# Fitting a helical minibinder to a MoaD/ThiS family protein

A protein surface that mixes oily side chains with charged ones poses a chemical problem: a binder has to cover the former without cutting the latter off from water or a partner. This largely helical site on a MoaD/ThiS family protein from Actinomadura had just that mixture, with leucines and alanines lying among arginines and glutamates.

Target sequence: MTPPNSEVLELATAIREALDVPVADSSGHGARLAEEMLRLERAALVRGALRGLTDGVATVSTATATIREALAEMPVTYPVHQRAEVSP

Starting minibinder, 65 residues with two helices: MSIKELIKIIIRNIVSKKFERFEEMFEEFEAYIKSGKATPEEKRLYRKAKRKLKSLKNDFAEMIA

Computed backbone of the complex, before any changes:
Amino acid sequence: MTPPNSEVLELATAIREALDVPVADSSGHGARLAEEMLRLERAALVRGALRGLTDGVATVSTATATIREALAEMPVTYPVHQRAEVSP
Amino acid sequence: MSIKELIKIIIRNIVSKKFERFEEMFEEFEAYIKSGKATPEEKRLYRKAKRKLKSLKNDFAEMIA
Repeated sequence: MTPPNSEVLELATAIREALDVPVADSSGHGARLAEEMLRLERAALVRGALRGLTDGVATVSTATATIREALAEMPVTYPVHQRAEVSP
Repeated sequence: MSIKELIKIIIRNIVSKKFERFEEMFEEFEAYIKSGKATPEEKRLYRKAKRKLKSLKNDFAEMIA
């Protein structure tokens, strides 16, 4: 069974977007560690989607949708402190 | 192209490149942890992140094996 090229491209795009988190303004090692945890959590989404494909419980299109839906619910930054929200 | 080939292409061309950068960052974090300046929270987060990195690397490597 061969998936269409357009579906393959969309899956690759979703994976690339999930893994391409831009570097935030990170001056401390704690903030940089939190960013790295966020990138690893996003990589875990990709792992889960690809395992669904290998196990035959997902299609290419559903794997893409799963990644995009989960990513929309994830925070952009991994909170270490909530300093920004206490400042007016 | 089969689903298995697709998965291998994605892992080799997208995922593995990102993990090279993850590993570079972890070398810097390890130096910071060994310096003795890290807080207990930073040490805990580092251990958690390193464990997760290793688990993810193993899982992706298994998919292309």

All structures and binding outcomes here were computed rather than measured. Each variant was built from, and compared with, the best design so far, called the reference. Replacements were always in the binder, and target residues are labelled as such.

## M1Y, E42S, K52I and F60T

Modelled in complex with the target, this variant was seemingly a far weaker binder. S42 lost the glutamate's hydrogen bond to the backbone of target G30, and I52 no longer reached target E41. F60 had rested against target V46 and R47, whereas the small threonine only grazed the arginine. Y1 found no lasting partner. The losses may have added up.

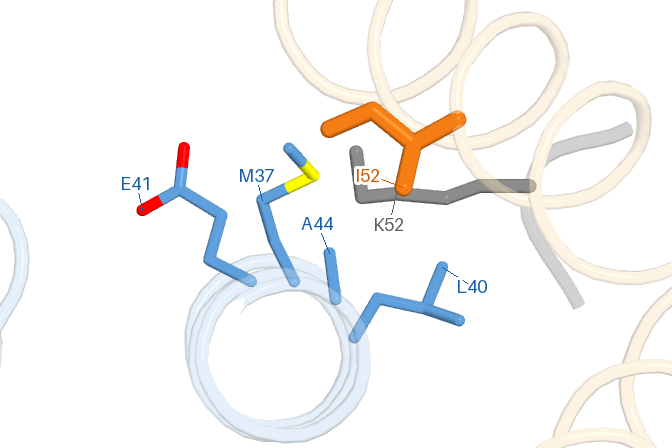
K52I beside target M37, L40 and E41, with the old side chain gray, the new one orange and target residues blue. The close-ups each come from a single predicted structure, whose polar contacts are dashed; some don't hold up in repeat predictions, and the text doesn't count them.

## I3T, I14L, L45Y and K52Y

With these replacements, predicted binding went down. T3 lost target P3, L14 traded target A12 for I15, and Y52 kept the lysine's neighbours. Y45 held target L33 but gave up A34 and M37, so poorer hydrophobic coverage was a plausible cause.

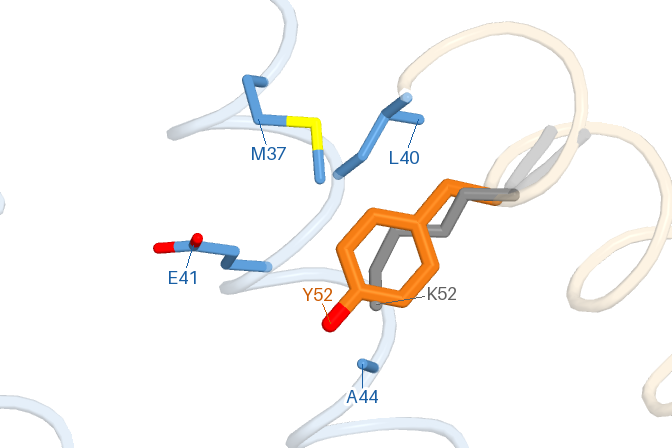
K52Y beside target M37, L40 and E41.

## E28K and A49V

Predicted affinity for this pair showed no real departure from the reference. Reversing the charge at position 28 removed a salt bridge to target R32, while the larger V49 touched target E36 as well as M37. Either the bridge mattered little or the changes offset each other.

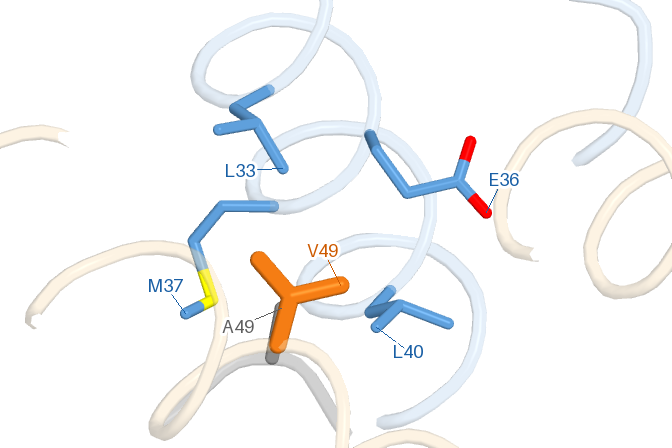
A49V among target L33, E36, M37 and L40.

## L6M, F22H, E28S and D59T

When it came to this set, computed binding stayed about where it was. M6 extended beyond target V8 to L11 and V60, and H22 exchanged contact with target L40 for a hydrogen bond to target E36. Salt bridges from positions 28 and 59 to target R32 and R47 disappeared, though binder S55 gained a hydrogen bond to the latter.

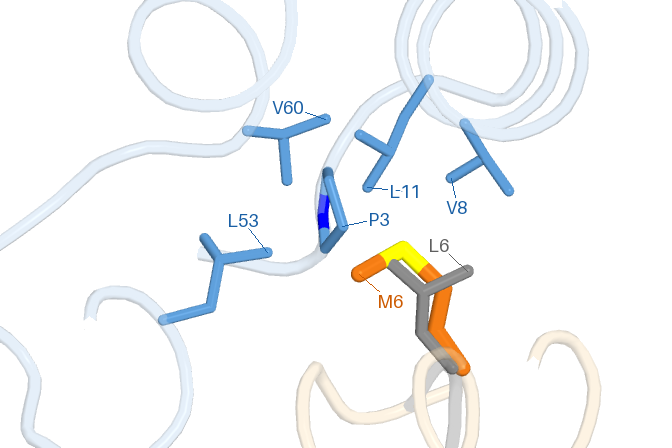
L6M near target V8, L11 and V60.

## I3L, I7N, F22E and L56W

Relative to the reference, this variant's predicted binding deteriorated. L3 only brushed the target, N7 left target L53 while hydrogen bonding to the backbone of target L50, and W56 lost target A44 and R47. E22 formed a salt bridge with target R39 but sat near the like charge of target E36. The new polar contacts apparently could not repay the lost packing.

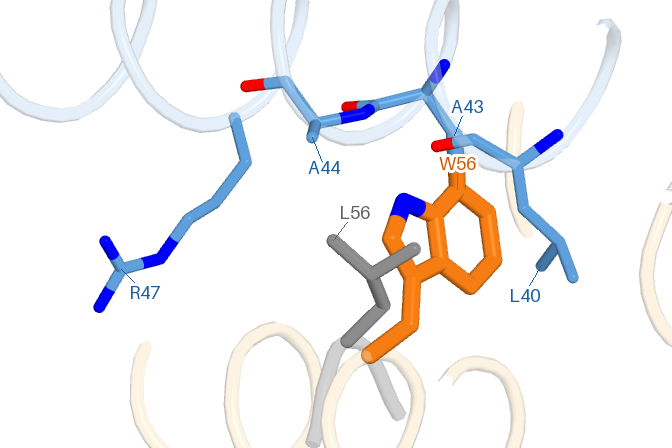
L56W against target L40, A43, A44 and R47.

## I10P, I11M, F19R and Y32V

Predicted binding suffered badly under these replacements. The original residues had covered target L11, I15, L50, A43 and H29, but the variant could not be placed reliably, leaving its contacts unknown. Proline interrupts a helix's backbone hydrogen bonds, which made I10P a suspect, as was the charge introduced by F19R.

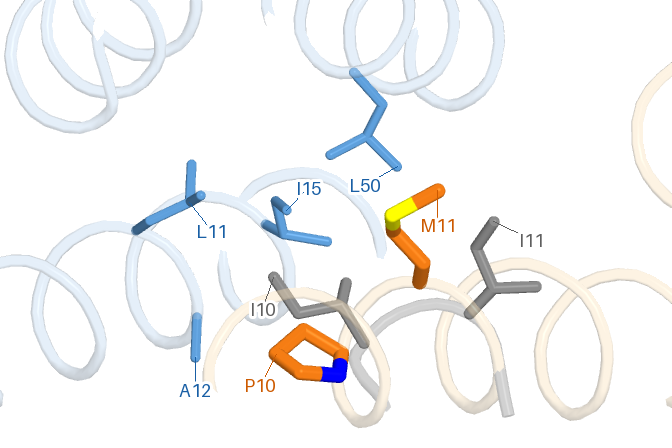
I11M and I10P laid onto the earlier design's pose, near target L11, A12, I15 and L50.

## I7Y, E28R, L45Y and A49P

In the modelled complex, this variant appeared to be a weaker binder. Y7 lost target L53, R28 lost the bridge to target R32, and Y45 swapped target A34 and M37 for V80. P49 touched target L33 and M37 but may have strained the second helix, where binder E42 let go of target G30.

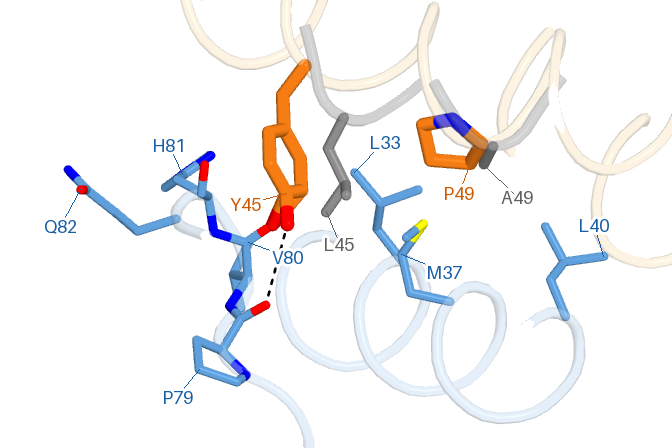
L45Y and A49P near target L33, M37 and V80.

## M25R and F26L

With M25R and F26L, predicted binding went up, and the variant became the reference. M25 had simply leaned on target E36. Arginine kept that contact and added a salt bridge, while also lying against target R39 despite their like charges. L26 retained target E36 but lost L40. The charge pairing was a likely benefit, though neither replacement was tested alone.

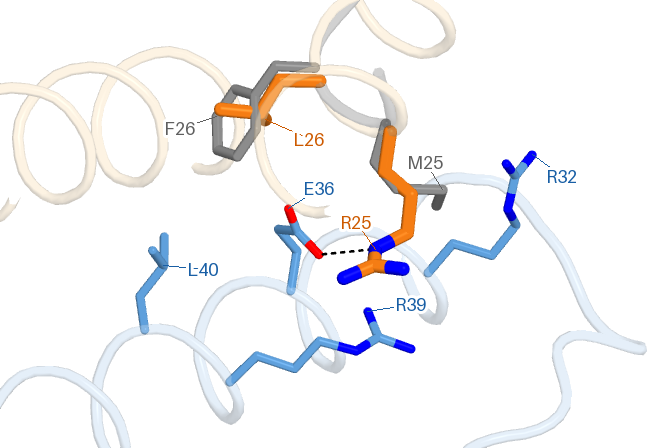
M25R and F26L beside target E36, R39 and L40.

## M1T and F60W

Computed affinity for this pair declined from the new reference. Position 1 remained marginal, and W60 met the same target residues as phenylalanine: V46, R47 and L50. Binder I10 slipped off target I15, but the contacts offered no clear explanation.

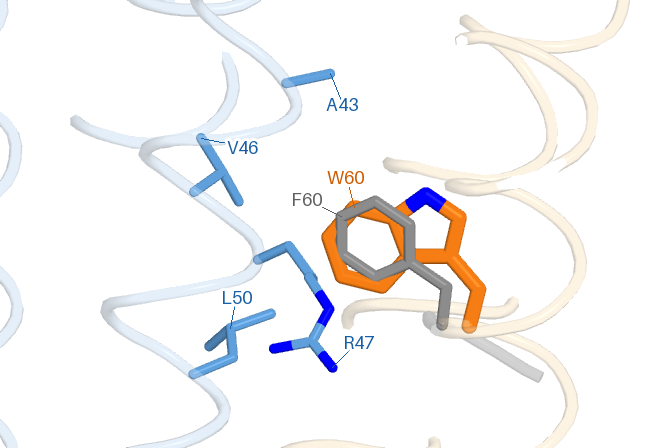
F60W against target V46, R47 and L50.

## S2T and F22N

As for S2T and F22N, expected binding stayed roughly level. T2 only skimmed target M1. N22 gave up the ring's contacts with target R39 and L40 and hydrogen bonded to target E36, as histidine had, suggesting that a neutral polar group could serve here.

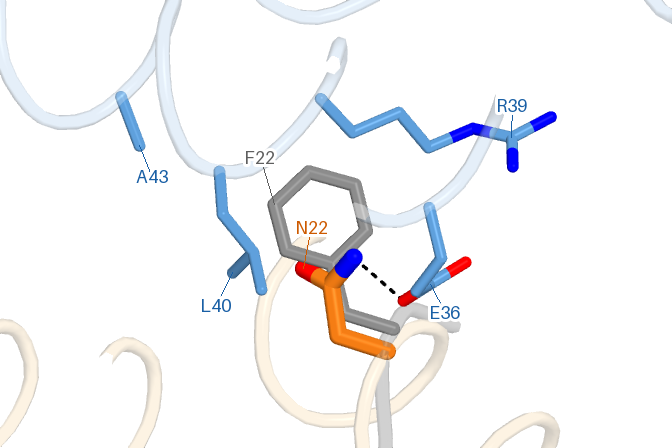
F22N beside target E36, R39 and L40.

## L26K and F29M

Against the reference, modelled binding deteriorated with this pair. K26 lost the leucine's contact with target E36 and formed no salt bridge, despite its opposite charge. M29 kept target L33 and gained H29 but left R32 and E36. Binder F22 also lost target R39 and L40, hinting at looser packing nearby.

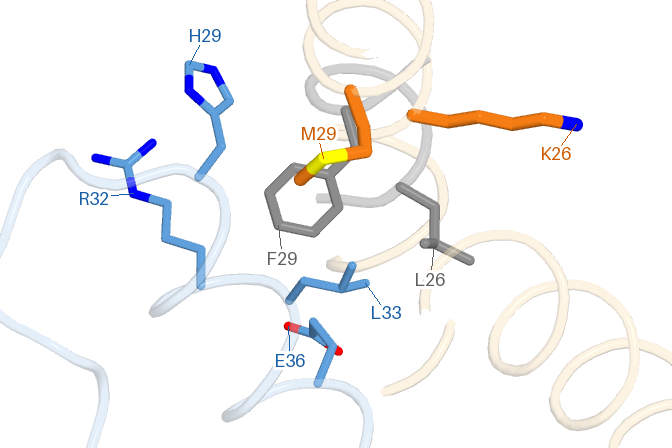
F29M and L26K near target H29, R32, L33 and E36.

## I7V, F29L, Y46F and K52L

Predicted binding improved with these replacements, and all were carried into the new reference. V7 kept target L53 and exchanged the polar T54 for L50. L29 kept target R32 and L33 while trading E36 for H29, and F46 stayed on target L33 without the hydroxyl. L52 added target M37 to the lysine's contacts with target L40 and E41. Better hydrophobic matching was a reasonable reading, but the credit belonged to the group.

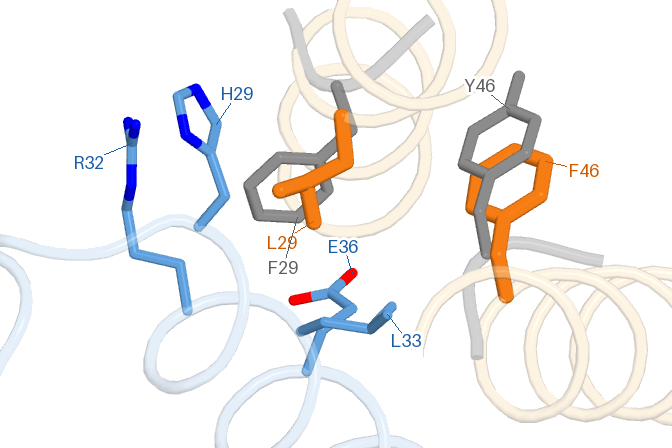
F29L and Y46F near target H29, R32 and L33.

## A31K and K50F

Modelled with the target, this variant was seemingly no different as a binder. Neither position engaged the target consistently before or after, which probably explained why such large chemical changes were tolerated.

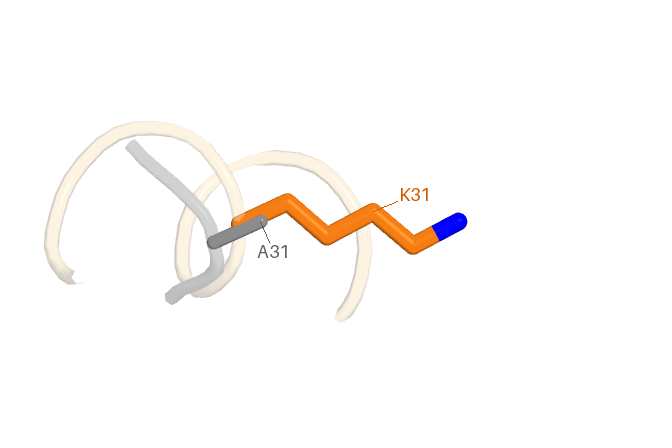
A31K, with no target residue close enough to be drawn.

## R25K, E42D, L52I and L53F

For this set, computed binding fell. K25 touched target E36 without the arginine's salt bridge, the shorter D42 lost the hydrogen bond to target G30, and I52 lost target M37 and E41. F53 stayed on target L40. Even conservative replacements alter reach and shape, which may have mattered here.

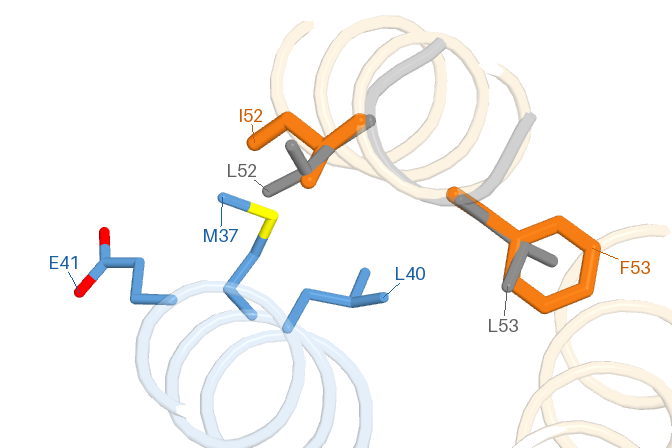
L52I and L53F beside target M37, L40 and E41.

## E28Y and N58K

Expected affinity for this pair stayed close to the reference. E28 had no stable partner in that design, whereas tyrosine lay against target H29 and R32 and hydrogen bonded to the arginine. Position 58 remained off the interface. The added contacts brought no evident gain.

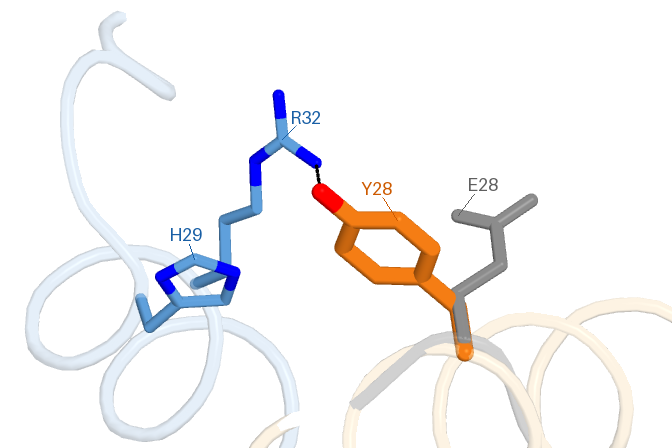
E28Y beside target H29 and R32.

## I11M, K18S, L26K and E42H

When it came to this variant, predicted binding got much worse. M11 lost target L50, and K26 again lost target E36. S18 touched target R39 but gave up the lysine's contact with target L19 and salt bridge to target D20. H42 stayed beside target G30 without the hydrogen bond. Damage at several separate patches probably accounted for the size of the drop.

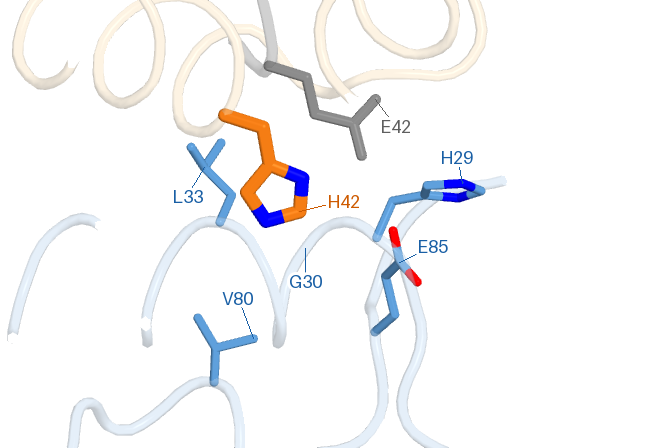
E42H near target H29, G30 and L33.

## L29R and L53F

Relative to the reference, modelled binding persisted essentially unchanged with this pair. R29 lost target H29 but held R32 and L33, perhaps because its hydrocarbon stem could stand in for leucine. F53 preserved the contact with target L40.

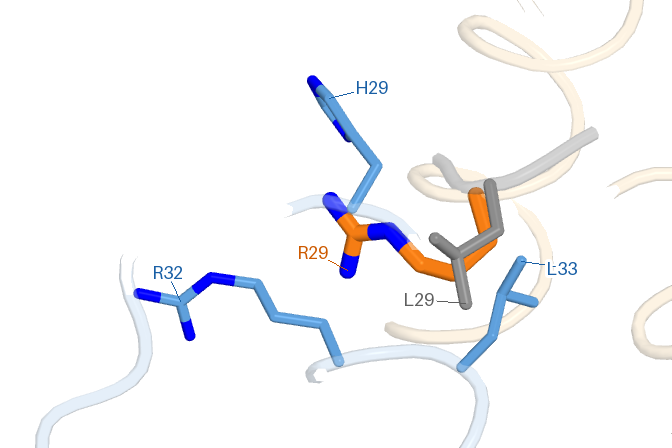
L29R beside target H29, R32 and L33.

## E20R, E41G, L53F and K54N

Predicted binding was largely unaffected by these replacements. Binder positions 20, 41 and 54 had no persistent target partners in either form, and F53 once more took the leucine's place against target L40.

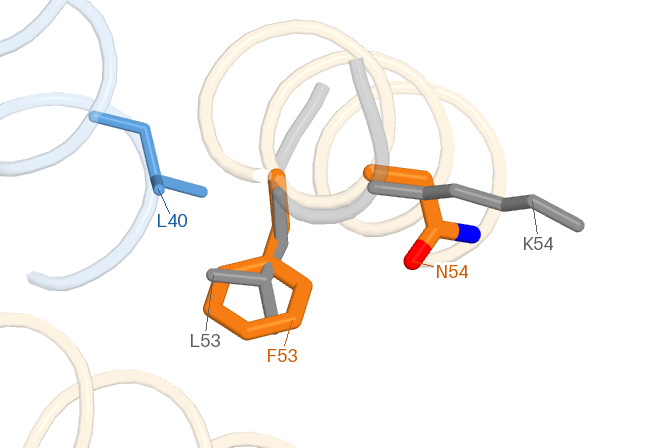
L53F and K54N with target L40.

## E42R and E62K

In the computed complex, this variant seemed to bind about as well as the reference. R42 still touched target G30 but lost the backbone hydrogen bond, and K62 lost a salt bridge to target R51. Neither polar contact appeared indispensable, a caution against blaming position 42 for earlier declines.

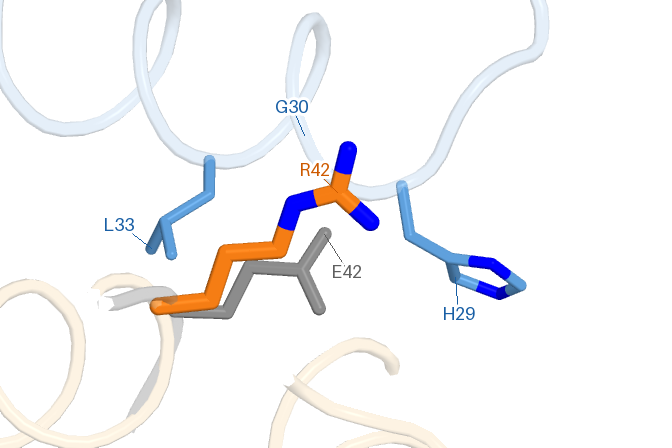
E42R near target H29, G30 and L33.

## The final design and what this target wants

The best design came from the I7V, F29L, Y46F and K52L variant, which also carried M25R and F26L. It was predicted to bind better than the start, with a confidently modelled interface.

Final sequence: MSIKELVKIIIRNIVSKKFERFEERLEELEAYIKSGKATPEEKRLFRKAKRLLKSLKNDFAEMIA

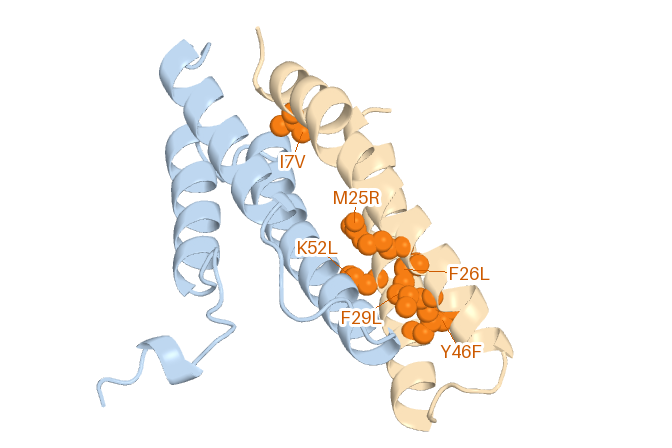
The final complex, with the target pale blue, the binder pale orange and side chains that differ from the start as orange spheres.

The predictions favored a long hydrophobic face across both binder helices. On the first, aliphatic I3, L6, V7, I10, I11 and I14 covered the patch around target V8, L11, A12, I15, L50 and L53. Binder L29, L45 and F46 gathered around target L33, while binder L52, L53 and L56 covered target L40 and its neighbours. Binder F19 met target A43, and the bulky F60 and M63 lay along target R47.

Around that face, the preferred design matched charges, pairing binder K18 with target D20, binder R25 with target E36, and binder D59 with target R47 and R51. Not every pairing seemed necessary, since variants that replaced the acids at 28, 42, 59 or 62 could hold level. Position 22 also accepted neutral hydrogen bonders, 29 accepted arginine, and 53 accepted phenylalanine.

The predictions disfavored variants with proline inside a helix, lysine at 26, methionine at 11, tyrosine at 45, asparagine or tyrosine at 7, or threonine or tryptophan at 60. Each came with other replacements, so these remain warnings rather than isolated causes. Overall, the models favored intact helices bearing closely fitted nonpolar side chains, with long, positively charged ones reaching target D20 and E36.